User: My target is bacterial ribonuclease H, which cleaves the RNA strand of RNA–DNA hybrids.

Target sequence: MKSVKLFSDGSCLGNPGAGGWAYILQYGDAIKKASGAEAMTTNNQMELTAAIMGLSALKQPCRVELFTDSEYVVKAISSWLAKWVATDFKGKKNADLWRRYLAAAAPHEIKASWVKGHAGHPQNEECDAMARAAAEAIKG

Starting nanobody: QLQLVESGGGLVQAGGSLRLSCTASGSTTSAGWFRQGPGKEREFVAYIKSWYDDIYYADSVKGRFTISRDNAKNTLYLQMNSLKSEDTAVYYCAAQENLVLAKLVWGKGTRVTVSS

Modelled complex:
Amino acid sequence: MKSVKLFSDGSCLGNPGAGGWAYILQYGDAIKKASGAEAMTTNNQMELTAAIMGLSALKQPCRVELFTDSEYVVKAISSWLAKWVATDFKGKKNADLWRRYLAAAAPHEIKASWVKGHAGHPQNEECDAMARAAAEAIKG
Amino acid sequence: QLQLVESGGGLVQAGGSLRLSCTASGSTTSAGWFRQGPGKEREFVAYIKSWYDDIYYADSVKGRFTISRDNAKNTLYLQMNSLKSEDTAVYYCAAQENLVLAKLVWGKGTRVTVSS
Repeated sequence: MKSVKLFSDGSCLGNPGAGGWAYILQYGDAIKKASGAEAMTTNNQMELTAAIMGLSALKQPCRVELFTDSEYVVKAISSWLAKWVATDFKGKKNADLWRRYLAAAAPHEIKASWVKGHAGHPQNEECDAMARAAAEAIKG
Repeated sequence: QLQLVESGGGLVQAGGSLRLSCTASGSTTSAGWFRQGPGKEREFVAYIKSWYDDIYYADSVKGRFTISRDNAKNTLYLQMNSLKSEDTAVYYCAAQENLVLAKLVWGKGTRVTVSS
């Protein structure tokens, strides 16, 4: 099982408003980057979408270390999600998006790591820049 | 390429109703309505995403307008009730084909005039 690093970030220009998502996948010297946008969205939705898109780009089961500055994403993956699934997401926002996460994550072993701002992770800074650029592009 | 065609605009008296339609030439992940009034910038009206709980309305139309869609017909609707003169605008349908392209596709618009 390959060990990969996934860096992800989301950006939103309003609340709600135009948003962008981005990821960087890293396996040794191999790097894959992608970004995209949503015309009307929230920051949490873009943060989670970035992780989903990165996991969905994997072609085989991997051991994935996910780096994000989203406490929402990290806490859900590490702790809350088991309980939300057991209650069928009753009273929880983004249920359909989390079900997409569960499908994308199913083949993999995931460890979510919280990234404090810009501390020593230039890949997350790059994801922020890509996500913001995508948000600005769809905004017009 | 995705194309959007709006219909249902027209002249209506204040307090009246109209239903706008937007037919897409293919599938979309999300779609919505925007409007541009005389001398104003284009503004958000309503937006619907593929998720059930992802419907957004501008405060100025909340409770009066209802967005919906029929995926089998690739058609987006805007039911506009209790119309006010301030609702006079060209109404544009806009949609995304997918989450990767940072591009919103726009229709040509349909004019709504609310007379007092």

Where does the nanobody sit?

Expert: It covers the target strand carrying A37 and E38, the following loop around M40, and neighbouring helices. All structures and binding outcomes here are computed predictions, not measurements. Numbering is sequential along each chain, with no antibody scheme. Each round edits the best design so far, called the reference.

User: Is the L99P+K103R variant expected to bind less well than the starting reference?

Expert: Yes, weaker binding is predicted. Binder L99 makes backbone hydrogen bonds to target W21 and A37 and rests against E38, while binder K103 only grazes target I138. The variant has no reliable placement. Proline lacks a backbone NH and may disrupt the strand pairing, though neither edit is tested alone.

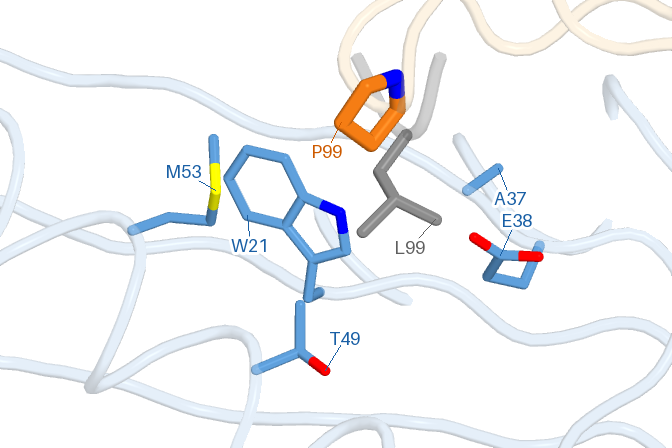
L99P is shown with the old side chain gray, the new one orange, and target W21, A37 and E38 blue. Each close-up shows one of several predicted models, with close polar atoms joined by dashes; the discussion ignores those that don't recur across predictions.

User: Is A102Y tolerated without loss of predicted affinity?

Expert: No, predicted affinity falls sharply. Binder A102 nestles against A134 on a target helix, and with tyrosine no convincing complex emerges. Two alanines allow a close approach, which probably leaves too little room for an aromatic ring.

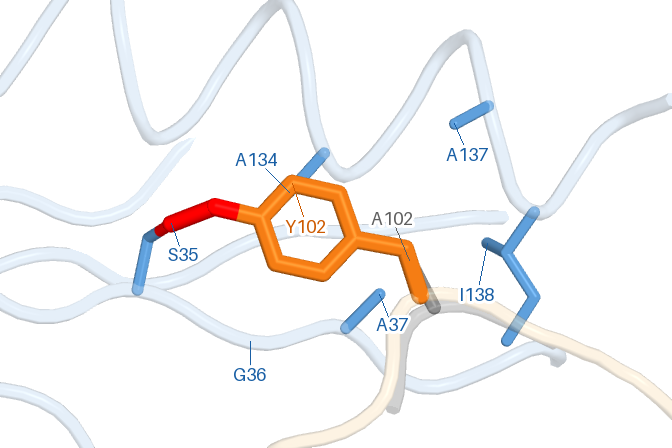
A102Y is shown beside target A134, A137 and I138.

User: I'm deciding whether to order K49M. Is it predicted to bind better or worse than the reference?

Expert: Much worse; predicted binding drops steeply. Binder K49 lies against target E38 and hydrogen-bonds to T41, Q45 and the M40 backbone. The variant's position is uncertain. Methionine keeps much of lysine's bulk without its charged, hydrogen-donating tip, which may suit this polar patch poorly.

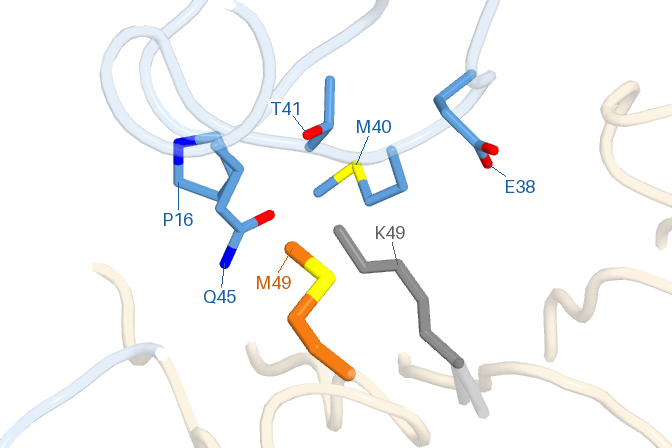
K49M appears among target E38, M40, T41 and Q45.

User: Does Y47I make this binder stickier in the predictions?

Expert: No, it is modelled as far less sticky. Binder Y47 lies on target A39 and M40, whereas the isoleucine variant finds no dependable fit. A shorter, branched side chain probably cannot cover this loop as a broad ring does.

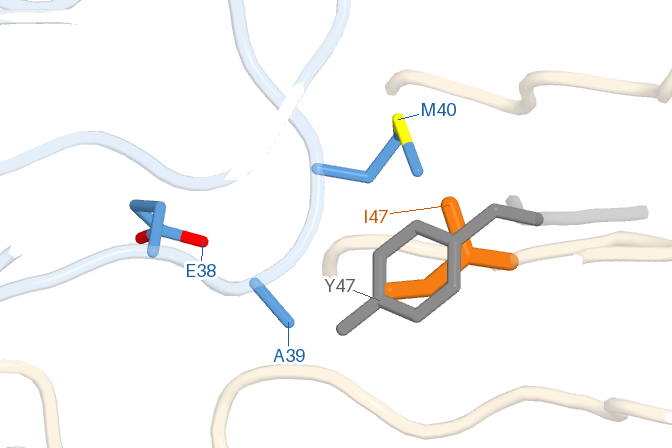
Y47I is drawn with target E38, A39 and M40.

User: Might L99Q+L104H be expected to bind more poorly?

Expert: Yes, much poorer binding is expected. Binder L99 leans on target E38, and binder L104 on target A39. Both replacements are more polar and may weaken this packing, but the new contacts are unresolved and the two effects cannot be separated.

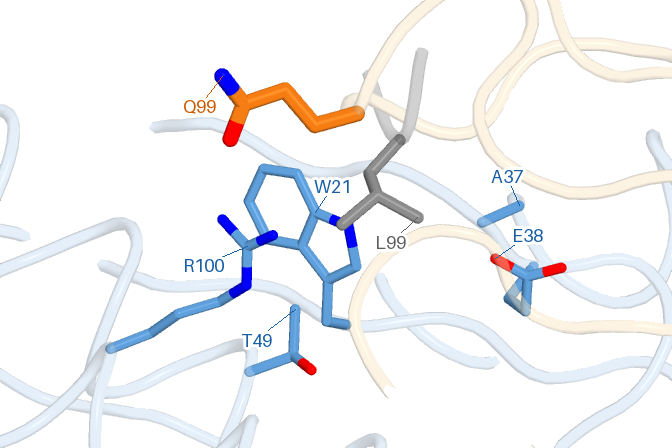
L99Q is overlaid on the reference pose near target W21, A37 and E38.

User: Would W51D+D54F be expected to bind less well than the reference?

Expert: Yes, weaker binding is predicted. Binder W51 contacts target L97, and binder D54 hydrogen-bonds to target Q45. No clear arrangement emerges for the variant. Putting a charge beside leucine and a nonpolar ring beside glutamine plausibly mismatches both partners.

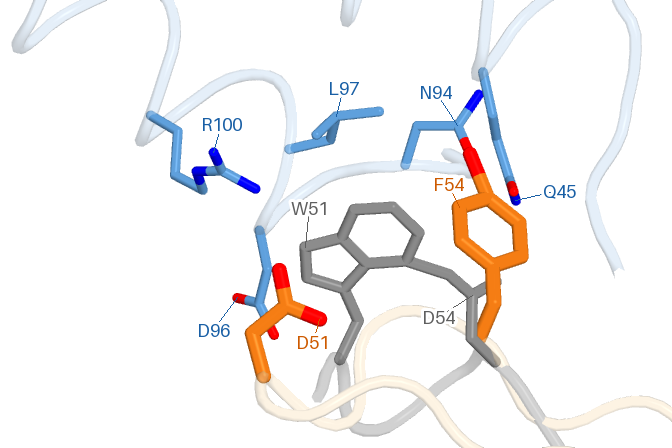
W51D+D54F is shown with target Q45, D96 and L97.

User: Is L99Y+V100S tolerated without loss of computed affinity?

Expert: No, affinity is predicted to fall. Binder L99 pairs with the target strand at A37, while binder V100 brushes target W21, M53 and S35 through A37. The variant cannot be placed reliably. Tyrosine might crowd the strand, or serine might give up useful nonpolar surface.

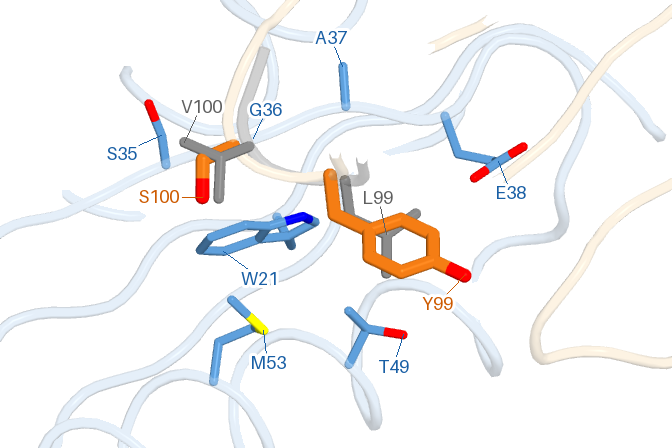
L99Y+V100S appears alongside target W21, A37 and M53.

User: I'm considering ordering Y56N+A102E. Is it predicted to bind better or worse?

Expert: Worse; computed binding drops. Binder Y56 rests on target P16 and M40 and hydrogen-bonds to Q45, while binder A102 meets target A134. The new geometry is uncertain. Asparagine may lack the ring's reach, and glutamate brings bulk and charge to a small nonpolar contact.

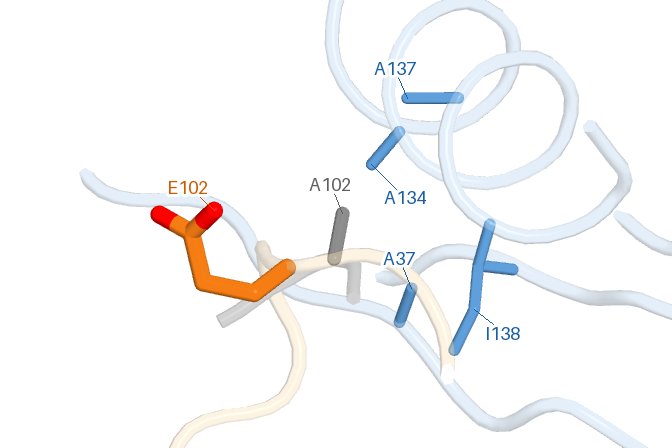
A102E is superimposed on the reference pose beside target A134 and I138.

User: Is Q96R+L99S expected to make the binder stickier?

Expert: No, it is predicted to be much less sticky. Binder Q96 hydrogen-bonds to the target backbone at A37 and A39 and contacts E38 and I138, next to the pairing made by binder L99. No trustworthy complex emerges. Glutamine's amide both donates and accepts hydrogen bonds, whereas arginine's side chain only donates, so it may fit this backbone poorly. Losing the leucine could also contribute.

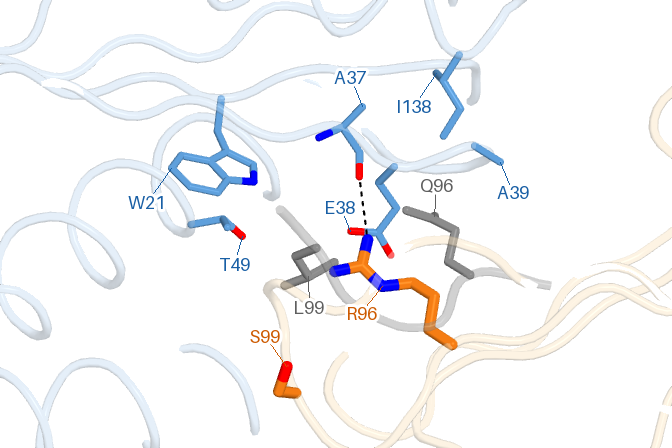
Q96R+L99S is drawn with target A37, E38, A39 and I138.

User: Might Y47N+S50G be expected to bind more poorly?

Expert: Yes, far poorer binding is expected. The binder loses the Y47 ring covering target A39 and M40, while its S50 only skims target R100. The variant's contacts cannot be assigned. Losing the ring is a plausible cause, given Y47I, though glycine may also loosen the binder loop.

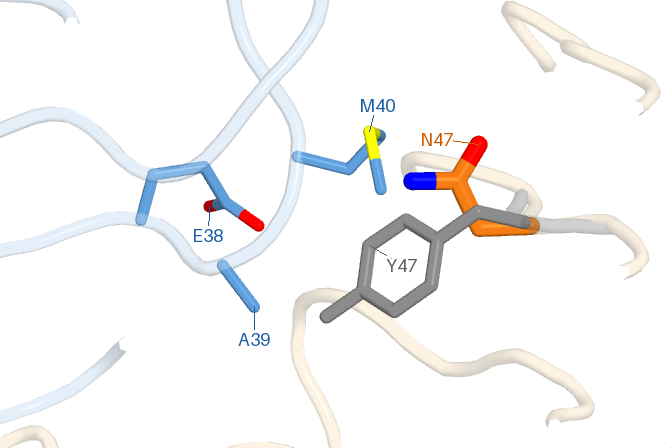
Y47N is laid onto the reference pose near target A39 and M40.

User: Would Y47M+W51I be expected to bind less well?

Expert: Yes, much weaker binding is predicted. Binder Y47 and W51 present rings to target A39 and M40 and to target L97, respectively. Both replacements are hydrophobic, yet no dependable fit appears, suggesting that shape matters at one or both positions.

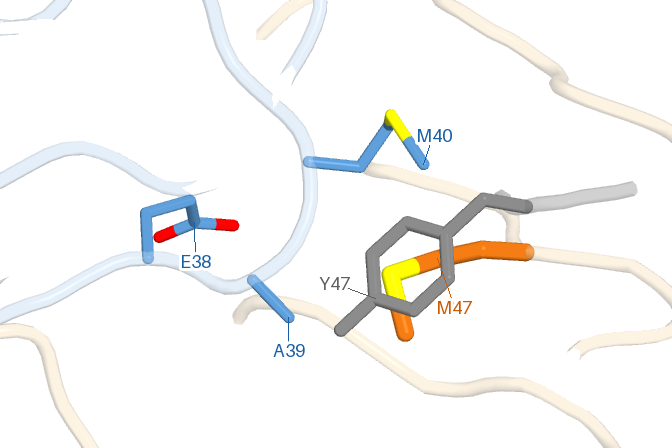
Y47M is shown next to target E38, A39 and M40.

User: Is K49S tolerated without loss of modelled affinity?

Expert: Yes, and predicted affinity even improves greatly, making this the new reference. Serine gives up lysine's hydrogen bonds to target M40, T41 and Q45 and only grazes E38. Binder L99 also loses its packing against target E38. In exchange, the binder S50 backbone hydrogen-bonds to target R100, and binder W51 gains packing and a hydrogen bond with target T49. Since methionine fares badly here, small size probably helps, letting the neighbouring binder loop settle against the helices.

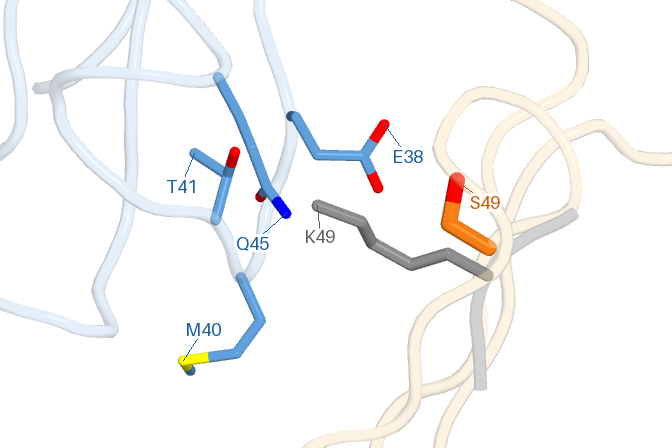
K49S appears with target E38, M40, T41 and Q45.

User: Before I order Y56T+L99Y, is it predicted to bind better or worse than this reference?

Expert: Far worse; modelled binding drops heavily. Binder Y56 now spans target P16, M40 and T42 and bonds to Q45, while the binder L99 backbone holds target W21 and A37. The variant's placement is unclear. Threonine may be too short, or tyrosine at 99 too bulky.

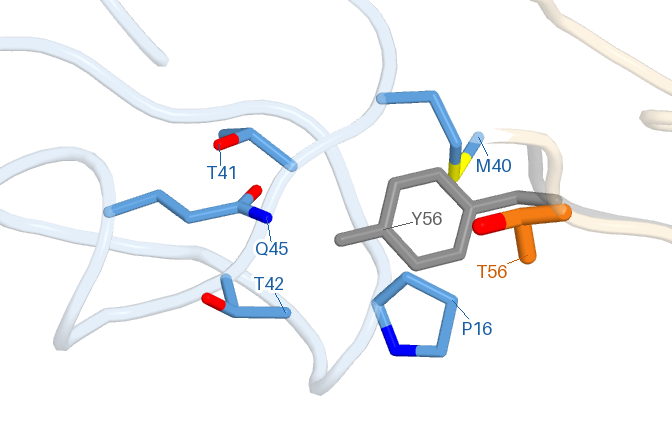
Y56T is overlaid on the reference pose beside target P16, M40, T42 and Q45.

User: Is A31M+K103R expected to make the binder stickier?

Expert: Yes, it is predicted to be stickier, and both edits join K49S in the reference. Binder position 31 has no persistent target contact as either alanine or methionine, and binder R103 brushes target I138 just as lysine does. The contacts do not explain the gain, and neither edit can be credited alone.

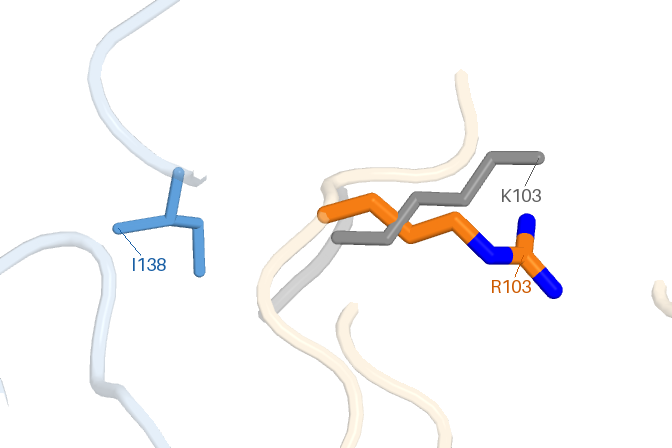
K103R is drawn beside target I138.

User: Might S49T+Y56F be expected to bind more poorly?

Expert: Yes, much poorer binding is expected. Binder F56 keeps the packing with target P16, M40 and T42 and adds T41, but lacks the hydroxyl to bond to Q45. Threonine at binder 49 lightly touches target M40 as well as E38. Hydrogen bonds from binder S50, W51 and Y52 to target R100, T49 and M40, respectively, disappear, although binder Y52 gains contact with target M46. The extra methyl, the missing hydroxyl or both may unseat the loop.

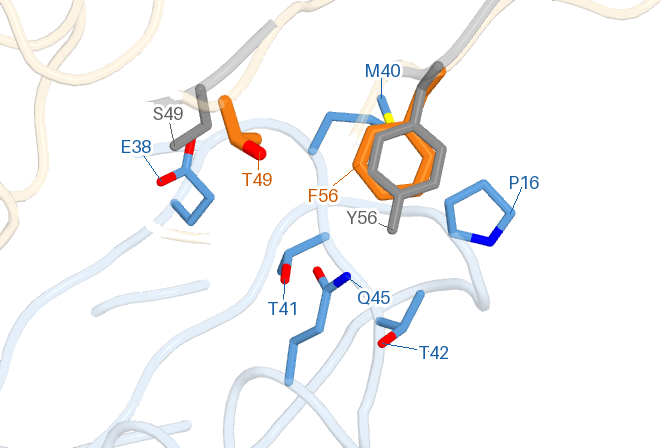
S49T+Y56F is shown among target P16, E38, M40 and Q45.

User: Would S50E+Y52S be expected to bind less well?

Expert: No, comparable binding is predicted, and the reference stays. Binder E50 keeps the hydrogen bond to target R100, presumably because it comes from the binder's backbone. Binder S52 still contacts target L97, but loses tyrosine's packing with target E38, T41 and Q45 and its bond to the M40 backbone. The contacts leave unexplained why this costs so little.

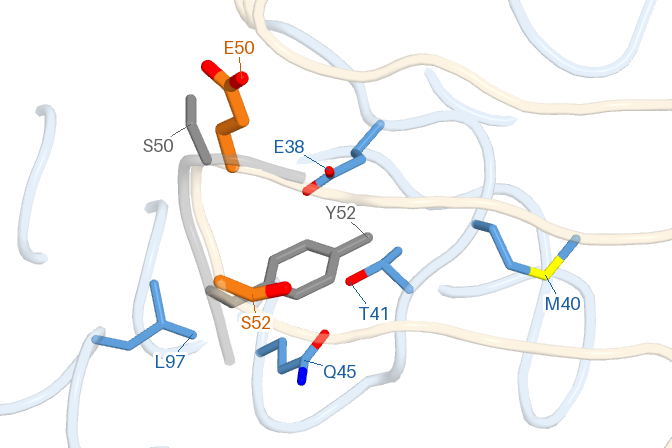
S50E+Y52S appears with target E38, M40, Q45 and L97.

User: Is D53G+V100I tolerated without loss of computed affinity?

Expert: No, a large loss is predicted. Binder D53 sits against target D96 despite their like charges, and glycine removes that repulsion along with most of the contact. Binder V100 rests on target W21, which isoleucine only skims. Binder S50 loses its bond to target R100, and binder Y52 trades its target M40 bond and T41 packing for contact with M46. Glycine may make the loop too flexible, or isoleucine may fit poorly beside the strand.

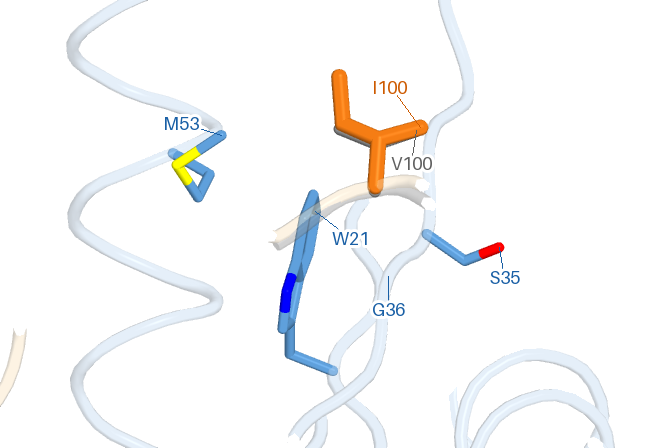
V100I is drawn near target W21, S35, G36 and M53.

User: Which design comes out best?

Expert: The nanobody carrying A31M+K49S+K103R, which is predicted to bind far better than the start and has a confidently modelled interface.

Final sequence: QLQLVESGGGLVQAGGSLRLSCTASGSTTSMGWFRQGPGKEREFVAYISSWYDDIYYADSVKGRFTISRDNAKNTLYLQMNSLKSEDTAVYYCAAQENLVLARLVWGKGTRVTVSS

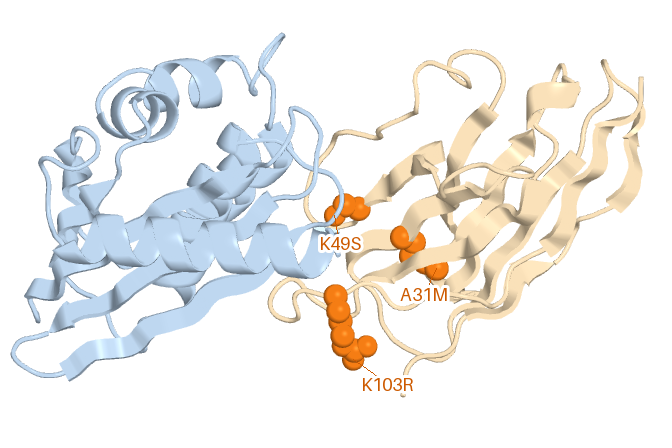
The whole final complex shows the target in pale blue and the binder in pale orange, with the A31M+K49S+K103R side chains as orange spheres.

User: What does this target want from a binder?

Expert: Along the target strand, the predictions favor backbone hydrogen bonding through binder Q96 and L99, flanked by nonpolar V100 and L104 and a small A102 facing target A134. Over the target M40 loop, they favor aromatic cover from binder F44, Y47 and Y56, with binder D54 and the Y56 hydroxyl bonding to target Q45. At binder 49 they favor a small serine, which appears to let binder W51 reach target T49 and the binder S50 backbone reach target R100. Binder M31 and R103 are favored as a pair, and S50E+Y52S is tolerated.

The predictions argue against isoleucine at binder 47, methionine at 49 and tyrosine at 102, each tested alone. Replacing binder W51, D53, Y56, Q96 or L99 also looks risky, though that evidence comes only from combined edits.